# Antibody design against quinol monooxygenase YgiN

The antibody Fv described here covers a helical stretch and a neighbouring strand on YgiN, a quinol monooxygenase from Burkholderiaceae. This surface mixes charged and small polar side chains with hydrophobic patches. All structures and outcomes below are computed predictions, and none has been measured.

Target sequence: MQAKIAVIGTLRISPQQVRKVIPHLRTLIEASRLHEGCIAYDVAEDCFEPGVIRVSEIWNDRECLESHISHPDVQPWHAALRSFDVLESRYVVLEVSGANVI

Starting design: VH: DVQLQESGPGLVKPSQSLSLTCTVTGYSITSDYYWNWIRQFPGNELEWMGYIDDDGGTDYNPSLKSRISITRDTSKNQFFLQLNPVTTEDTATYYCARRPNGGSLFDYWGQGTLVTVSA VL: DIKMTQSPSLMSASPGEKVTMTCSASSSVYFVYWYQQKPRSSPKPWIYLTDRLESGVPARFSGSGSGTSYSLTISSMEAEDAATYYCQQEFGGLFTFGAGTKLEIK

The predicted pose of the binder on its target:
Amino acid sequence: MQAKIAVIGTLRISPQQVRKVIPHLRTLIEASRLHEGCIAYDVAEDCFEPGVIRVSEIWNDRECLESHISHPDVQPWHAALRSFDVLESRYVVLEVSGANVI
Amino acid sequence: DVQLQESGPGLVKPSQSLSLTCTVTGYSITSDYYWNWIRQFPGNELEWMGYIDDDGGTDYNPSLKSRISITRDTSKNQFFLQLNPVTTEDTATYYCARRPNGGSLFDYWGQGTLVTVSA
Amino acid sequence: DIKMTQSPSLMSASPGEKVTMTCSASSSVYFVYWYQQKPRSSPKPWIYLTDRLESGVPARFSGSGSGTSYSLTISSMEAEDAATYYCQQEFGGLFTFGAGTKLEIK
Repeated sequence: MQAKIAVIGTLRISPQQVRKVIPHLRTLIEASRLHEGCIAYDVAEDCFEPGVIRVSEIWNDRECLESHISHPDVQPWHAALRSFDVLESRYVVLEVSGANVI
Repeated sequence: DVQLQESGPGLVKPSQSLSLTCTVTGYSITSDYYWNWIRQFPGNELEWMGYIDDDGGTDYNPSLKSRISITRDTSKNQFFLQLNPVTTEDTATYYCARRPNGGSLFDYWGQGTLVTVSA
Repeated sequence: DIKMTQSPSLMSASPGEKVTMTCSASSSVYFVYWYQQKPRSSPKPWIYLTDRLESGVPARFSGSGSGTSYSLTISSMEAEDAATYYCQQEFGGLFTFGAGTKLEIK
């Protein structure tokens, strides 16, 4: 397993908008999982904070992640997101020295 | 070995159309890459304007979308900027620039051409 | 759109001094890219993927940062480093640049 990059993201939107954003997230996830070097791309609602969406991504390396963020397939997500009330958007890119499956 | 060079009129009147050409040598604009226009205002601020890609697809900065068109002539290995109508706020140095597929960096830039919009 | 704010807009350094300039994003970005521009020249790629030097860039340059906060550092100023430096990012197919930090030699 050659996973060198993890991305941990938090997206907070108005709780009333979560249902409307889900179809756009489905499209994003399905496209992203096909991008070269994508090992994992997962999105979940936070169980205890309405409107909070947690994003977890695993990529082979920085180049794969760069190719993903500049990929035409992700532009529909960004276009859609502009129509929602984004209250917080925080993403952290982690470079990891190793990965073990438990 | 890849070179980009801008050409076109240096002076344009307000309400008219700005047209520029980028001539590319050392690489075919249909083989790969995104072919961009970027401008630099007199205060040195940079603005990405839009691109035409190797398949002829375009995308534009939303701030310019009603006024901008990027086209190409593949037989001459050139791509073009049209901005219409212009105002004095469009006075800038205009660059063409290349961006790799899968990358966010503009790796080759032309020398730039100053366009002044003045009555 | 994600706004990139560079600070300071103008700074001076003597030869041998450590120089640090910053680039702040209005919301999180993945990577930041840096360009060096000298008078009467186009911007030149300098640092990519936040901390990787372009070919030919002296080892005294470094980049760092994550999330919304990024910096370019020169460990020991040289006269040839006097230039304007721009940061840049891409998010959602939109490319935005900072307004630049002009670095002068004292």

Numbering is sequential along each chain, not by an antibody scheme. Each variant is made from the incumbent, the best design so far, and compared with it.

## Heavy-chain CDR3 and the light-chain loops along the helices

The first variant swaps heavy-chain Asn101 to Arg and Ser104 to Ile. Asn101 has no steady contact, while Ser104 makes a backbone hydrogen bond to target Glu66. Together the swaps are predicted to improve binding greatly, and both are carried forward.

Ile104 keeps that bond and packs against target Glu66, Ile69 and Ser70, whereas Arg101 only grazes target Pro72. Light-chain Tyr30 also reaches target Val93. Added hydrophobic packing is a plausible reason, though neither swap is tested alone.

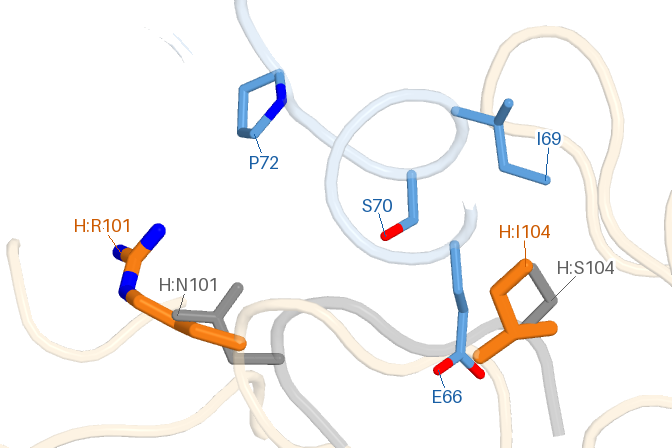
Heavy-chain Ser104 to Ile and Asn101 to Arg, old side chains gray and new ones orange, with target Glu66, Ile69, Ser70 and Pro72 in blue. The close-ups each come from a single predicted structure, whose polar contacts are dashed; the description keeps to bonds found in a majority of the models.

The next variant swaps light-chain Tyr30 to Leu and Arg52 to Asn. Tyr30 covers target Leu65, Ile69 and Val93; Arg52 forms a salt bridge with target Glu63 but lies near the like-charged target Arg62. The predicted consequence is greatly weakened binding. No reliable pose emerges, so lost aromatic packing and a lost charge pair are only candidate explanations.

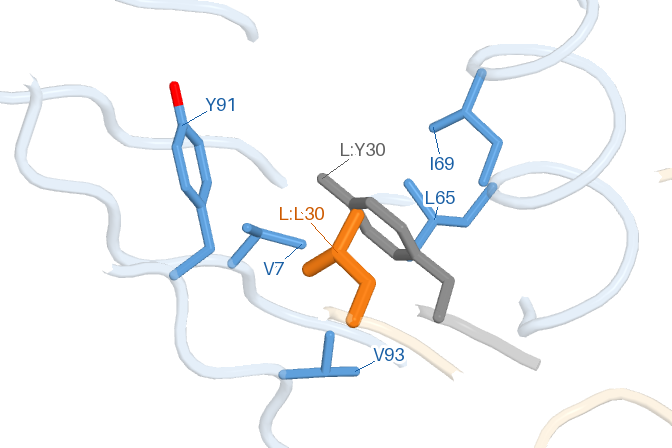
Light-chain Tyr30 to Leu, with target Leu65, Ile69, Tyr91 and Val93.

Heavy-chain Gly103 to Pro comes with light-chain Gly92 to Leu. Gly103 brushes target Glu66 and Ser70, and Gly92 brushes target Gln75 and His78. Swapped into the incumbent, the pair sharply impairs modelled binding.

Leu92 settles against target His78 and Leu81 and makes a backbone hydrogen bond to target Arg82, while Pro103 adds no contact. Other hydrogen bonds appear, but heavy-chain Ile104 and light-chain Phe31 and Phe91 lose packing. Proline's restricted backbone may distort the heavy-chain loop.

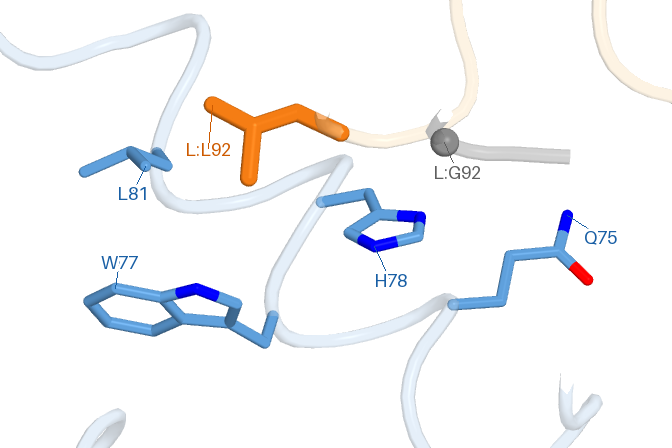
Light-chain Gly92 to Leu, with target Gln75, Trp77, His78 and Leu81.

Heavy-chain Gly102 to Tyr replaces a residue whose backbone hydrogen-bonds to the backbone of target Ser67. Judged against the incumbent, this variant's predicted hold is looser. The tyrosine lies against target Ser67, His71 and Pro72, but contacts elsewhere disappear, including the bond from heavy-chain Ile104 to target Glu66. Accommodating the ring seems to cost more than it returns.

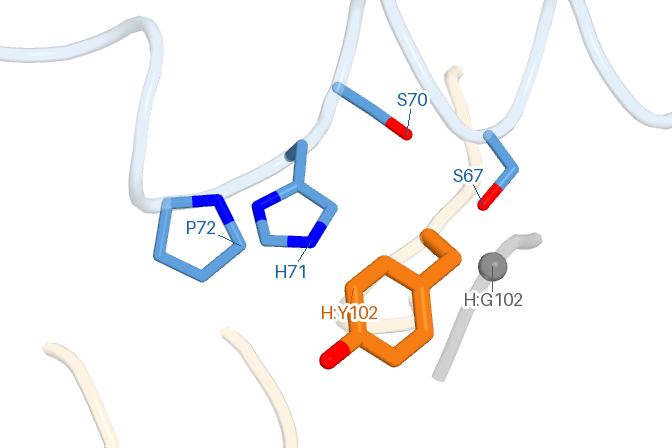
Heavy-chain Gly102 to Tyr, with target Ser67, Ser70, His71 and Pro72.

Heavy-chain Gly103 to Ser is paired with light-chain Leu49 to Tyr. Gly103 has only glancing contacts, while Leu49 rests on target Arg62, Glu63 and Glu66 and bonds to that arginine through the backbone. The prediction flags a possible large loss of affinity. The complex cannot be modelled with confidence; tyrosine may crowd the helix, or serine may strain the loop.

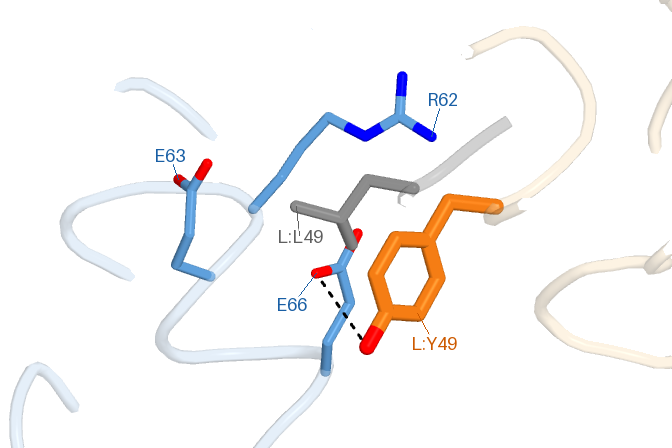
Light-chain Leu49 to Tyr, with target Arg62, Glu63 and Glu66.

## Around target Ser70, Pro72 and His78

Light-chain Gly92 to Leu now comes alone, replacing the glycine that skims target Gln75 and His78. It probably makes little difference to predicted binding. Leu92 again meets target His78 and Leu81, and heavy-chain Asp59 gains a salt bridge with target Arg82, but lost backbone bonds to target Glu66 and Ser67 may offset this. The result points to heavy-chain Pro103 as the liability in the earlier pair. The incumbent stays.

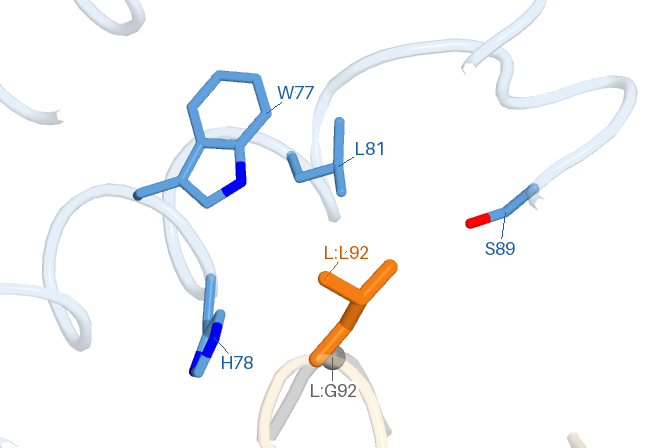
Light-chain Gly92 to Leu, the old binder laid onto the new pose, with target Trp77, His78, Leu81 and Ser89.

Heavy-chain Tyr34 to Phe removes the hydroxyl from a ring in faint contact with target Ser70 and Pro72. The expected consequence is roughly preserved binding. Phe34 packs against target Pro72, and the hydroxyl appears dispensable in this pose. The swap is not kept.

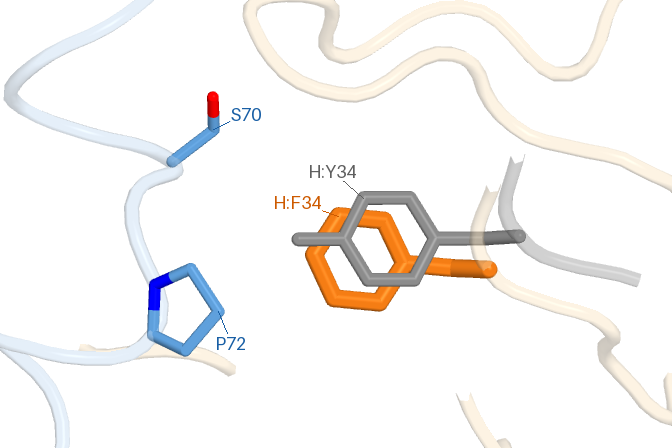
Heavy-chain Tyr34 to Phe, with target Ser70 and Pro72.

Heavy-chain Arg99 to Tyr accompanies light-chain Asp51 to Gly. Arg99 just reaches target Ser70, and Asp51 forms a salt bridge with target Arg62. Placed in the incumbent, these swaps severely impair predicted binding. There is no trustworthy pose, but removing the aspartate could leave target Arg62 uncompensated beside light-chain Arg52. The tyrosine may also contribute.

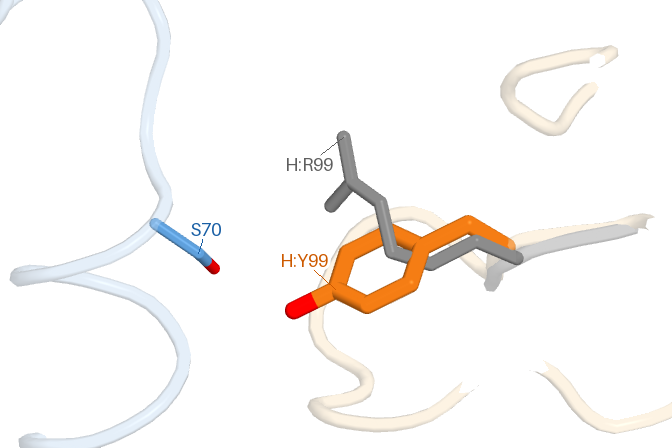
Heavy-chain Arg99 to Tyr, the variant laid onto the earlier design's pose, with target Ser70.

Another variant swaps heavy-chain Ile104 to His and light-chain Gly93 to Leu. Ile104 sits against target Glu66, Ile69 and Ser70, and Gly93 makes a backbone hydrogen bond to target Gln75. Its modelled hold is far looser than the incumbent's. The pose is uncertain; polar histidine may substitute poorly for aliphatic packing, or leucine may not fit the light-chain loop.

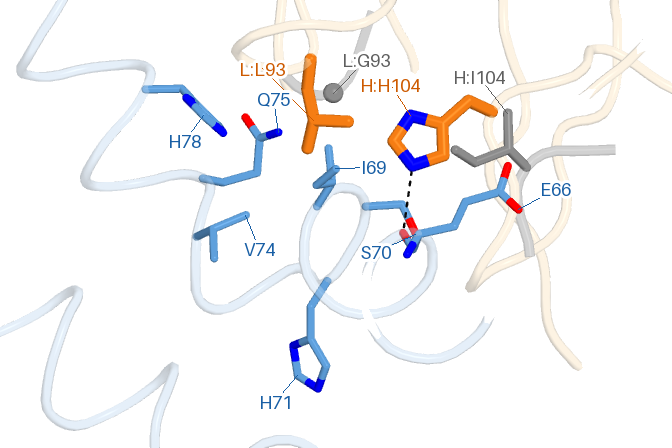
Heavy-chain Ile104 to His and light-chain Gly93 to Leu, with target Glu66, Ile69, Ser70, Gln75 and His78.

Heavy-chain Tyr34 to Trp is combined with light-chain Glu90 to Asp. Tyr34 lightly touches target Ser70 and Pro72, as Glu90 does target Ile69, Ser70 and Gln75. The computation flags a possible steep drop in affinity. No dependable pose results, and such faint original contacts do not explain the loss.

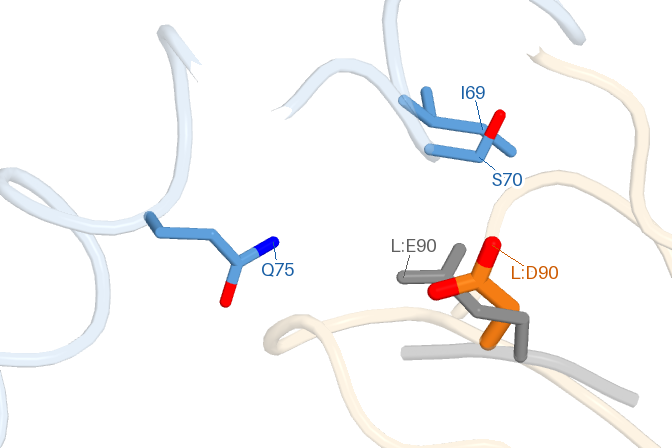
Light-chain Glu90 to Asp, with target Ile69, Ser70 and Gln75.

## The target strand and the His78–Leu81 patch

Light-chain Ser28 to Leu is tried with light-chain Gly92 to Leu. In the incumbent, Ser28 has no stable contact and Gly92 only grazes target Gln75 and His78. The pair is predicted to improve binding, and this variant becomes the incumbent.

Leu28 lies along target Arg90, Tyr91 and Val92, while Leu92 covers target His78 and Leu81. Heavy-chain Asp59 pairs with target Arg82, and heavy-chain Tyr34 bonds to the backbone of target Ser70. Since Leu92 alone is about neutral, the gain likely needs Leu28 on the strand, either by itself or in cooperation with Leu92.

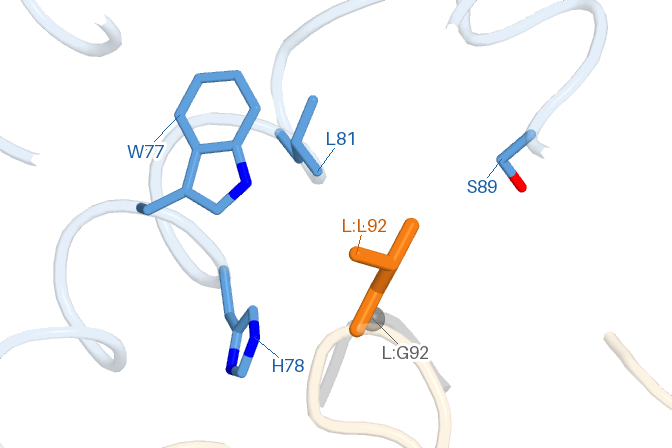
Light-chain Gly92 to Leu, the old binder laid onto the new pose, with target Trp77, His78, Leu81 and Ser89.

Heavy-chain Tyr34 to Gln and light-chain Leu92 to Ile alter the residues that now contact the target's Ser70 backbone and His78–Leu81 patch, respectively. The computed consequence is much weaker binding. Without a credible pose the cause stays open: glutamine gives up the rigid ring, and isoleucine branches closer to the backbone than leucine.

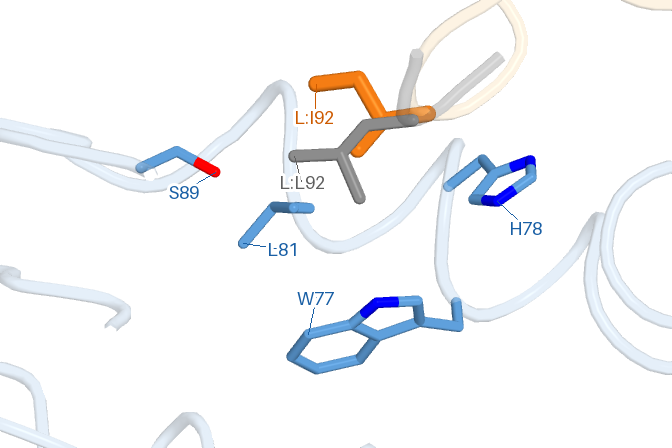
Light-chain Leu92 to Ile, with target Trp77, His78, Leu81 and Ser89.

## The heavy-chain CDR3 tip at target Ser67 and Ser70

Heavy-chain Gly103 to Pro is tested alone, at a glycine that now makes a backbone hydrogen bond to target Ser70. Swapped into the incumbent, it drastically impairs predicted binding. The Fv can no longer be placed with confidence. Proline lacks an amide hydrogen and restricts backbone angles, and either feature could disrupt this turn.

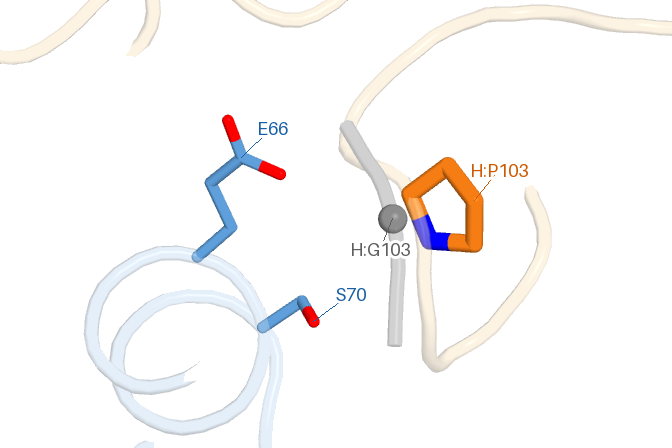
Heavy-chain Gly103 to Pro, with target Glu66 and Ser70.

Heavy-chain Gly102 to Phe comes with light-chain Leu92 to Gly. Gly102 skims target Glu66, Ser67 and Ser70, while Leu92 rests on target His78 and Leu81. Compared with the incumbent, the expected hold is looser. Phe102 meets target Ser67 and His71, but Gly92 hardly reaches target His78 and Arg82. Both the bulky ring and the lost leucine packing could contribute.

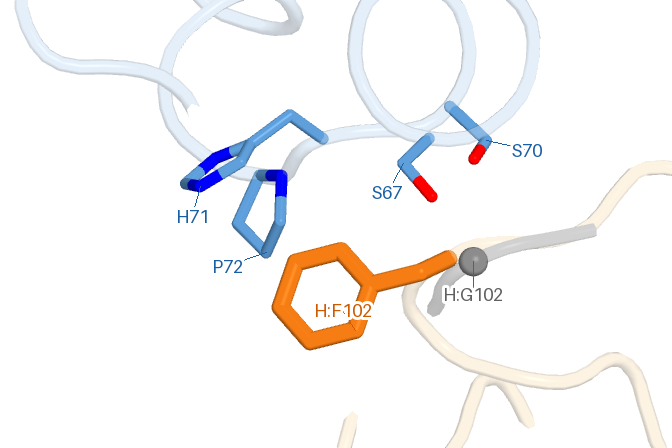
Heavy-chain Gly102 to Phe, with target Ser67, Ser70, His71 and Pro72.

Heavy-chain Gly102 to Asp changes the same glycine, loosely touching target Glu66, Ser67 and Ser70. The prediction flags a possible affinity gain, and the swap is carried forward.

Asp102 fits against target Ser67, and heavy-chain Arg99 and Pro100 gain hydrogen bonds to target Ser70. A short polar side chain may help settle the loop against the helix, where an aromatic ring seems too bulky. No salt bridge from Asp102 to the target appears, so the role of its charge is unclear.

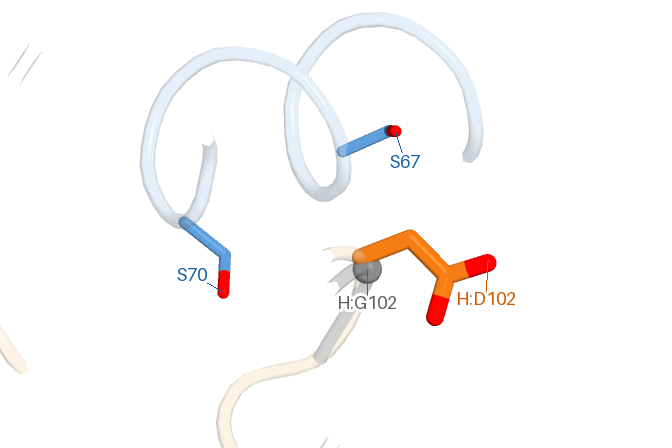
Heavy-chain Gly102 to Asp, with target Ser67 and Ser70.

Heavy-chain Asp102 to Gly and light-chain Leu92 to Gly restore the starting residues opposite target Ser67 and target His78 and Leu81, respectively. Together they are expected to impair binding greatly. Gly102 makes a backbone bond to target Ser70, but those from heavy-chain Arg99 and Pro100 vanish, as does the leucine packing. Light-chain Leu28 remains and apparently cannot compensate.

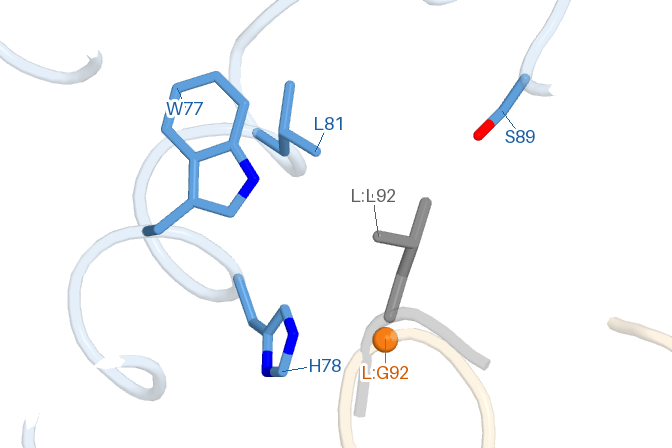
Light-chain Leu92 to Gly, with target Trp77, His78, Leu81 and Ser89.

Heavy-chain Gly103 to Val adds a side chain where the backbone bonds to target Ser70. The predicted consequence is weakened binding. Val103 keeps that bond and packs against target Glu66, to which heavy-chain Ile104 regains its backbone bond. However, heavy-chain Pro100 loses its bond to target Ser70, suggesting that the branched residue shifts the turn.

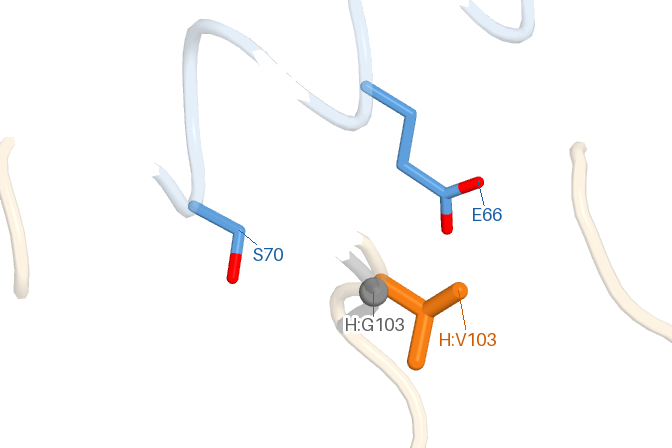
Heavy-chain Gly103 to Val, with target Glu66 and Ser70.

Heavy-chain Arg101 to Phe is paired with light-chain Phe31 to Ile. Arg101 leans on target Pro72 and makes a backbone bond to target Ser70; Phe31 covers target Arg62 and Leu65. Introduced into the incumbent, the swaps strongly impair modelled binding. No convincing pose is found, and disturbed packing at either site could be responsible.

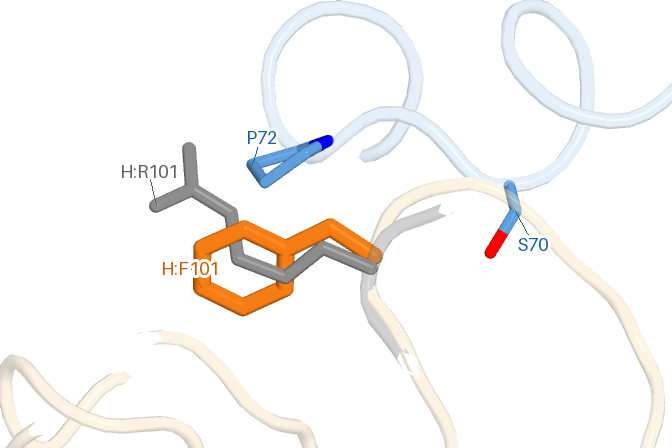
Heavy-chain Arg101 to Phe, the variant laid onto the earlier design's pose, with target Ser70 and Pro72.

## The whole interface

The best design carries heavy-chain Asn101 to Arg, Gly102 to Asp and Ser104 to Ile, with light-chain Ser28 to Leu and Gly92 to Leu. Its interface is modelled with confidence, and its predicted binding is far better than the starting design's.

Final design: VH: DVQLQESGPGLVKPSQSLSLTCTVTGYSITSDYYWNWIRQFPGNELEWMGYIDDDGGTDYNPSLKSRISITRDTSKNQFFLQLNPVTTEDTATYYCARRPRDGILFDYWGQGTLVTVSA VL: DIKMTQSPSLMSASPGEKVTMTCSASSLVYFVYWYQQKPRSSPKPWIYLTDRLESGVPARFSGSGSGTSYSLTISSMEAEDAATYYCQQEFLGLFTFGAGTKLEIK

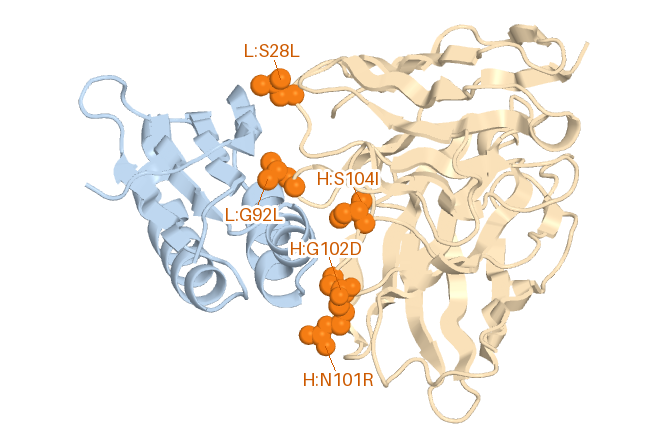
The whole final complex, target pale blue and binder pale orange, with side chains that differ from the start as orange spheres.

The predictions favor a heavy-chain CDR3 that surrounds target Ser70 with hydrogen bonds, largely through its backbone. They prefer a short aspartate at heavy-chain position 102 and glycine at 103. Heavy-chain Arg101 and the aliphatic Ile104, favored as a pair, flank this tip and pack against target Pro72 and Ile69. Heavy-chain position 34 accepts tyrosine or, in the earlier pose, phenylalanine.

On the light chain, the favored arrangement places leucines at 28 and 92 against the target strand and the His78–Leu81 patch, and aromatic Tyr30 and Phe31 around target Leu65. It retains light-chain Leu49 against the helix, with acidic Asp51 and basic Arg52 opposite target Arg62 and Glu63. Support for these retained residues comes only from modelled contacts and paired swaps.

The predictions argue most directly against proline or valine at heavy-chain 103 and a bulky tyrosine at heavy-chain 102. At this tip, they favor added side-chain contact only when the neighbouring backbone hydrogen bonds survive.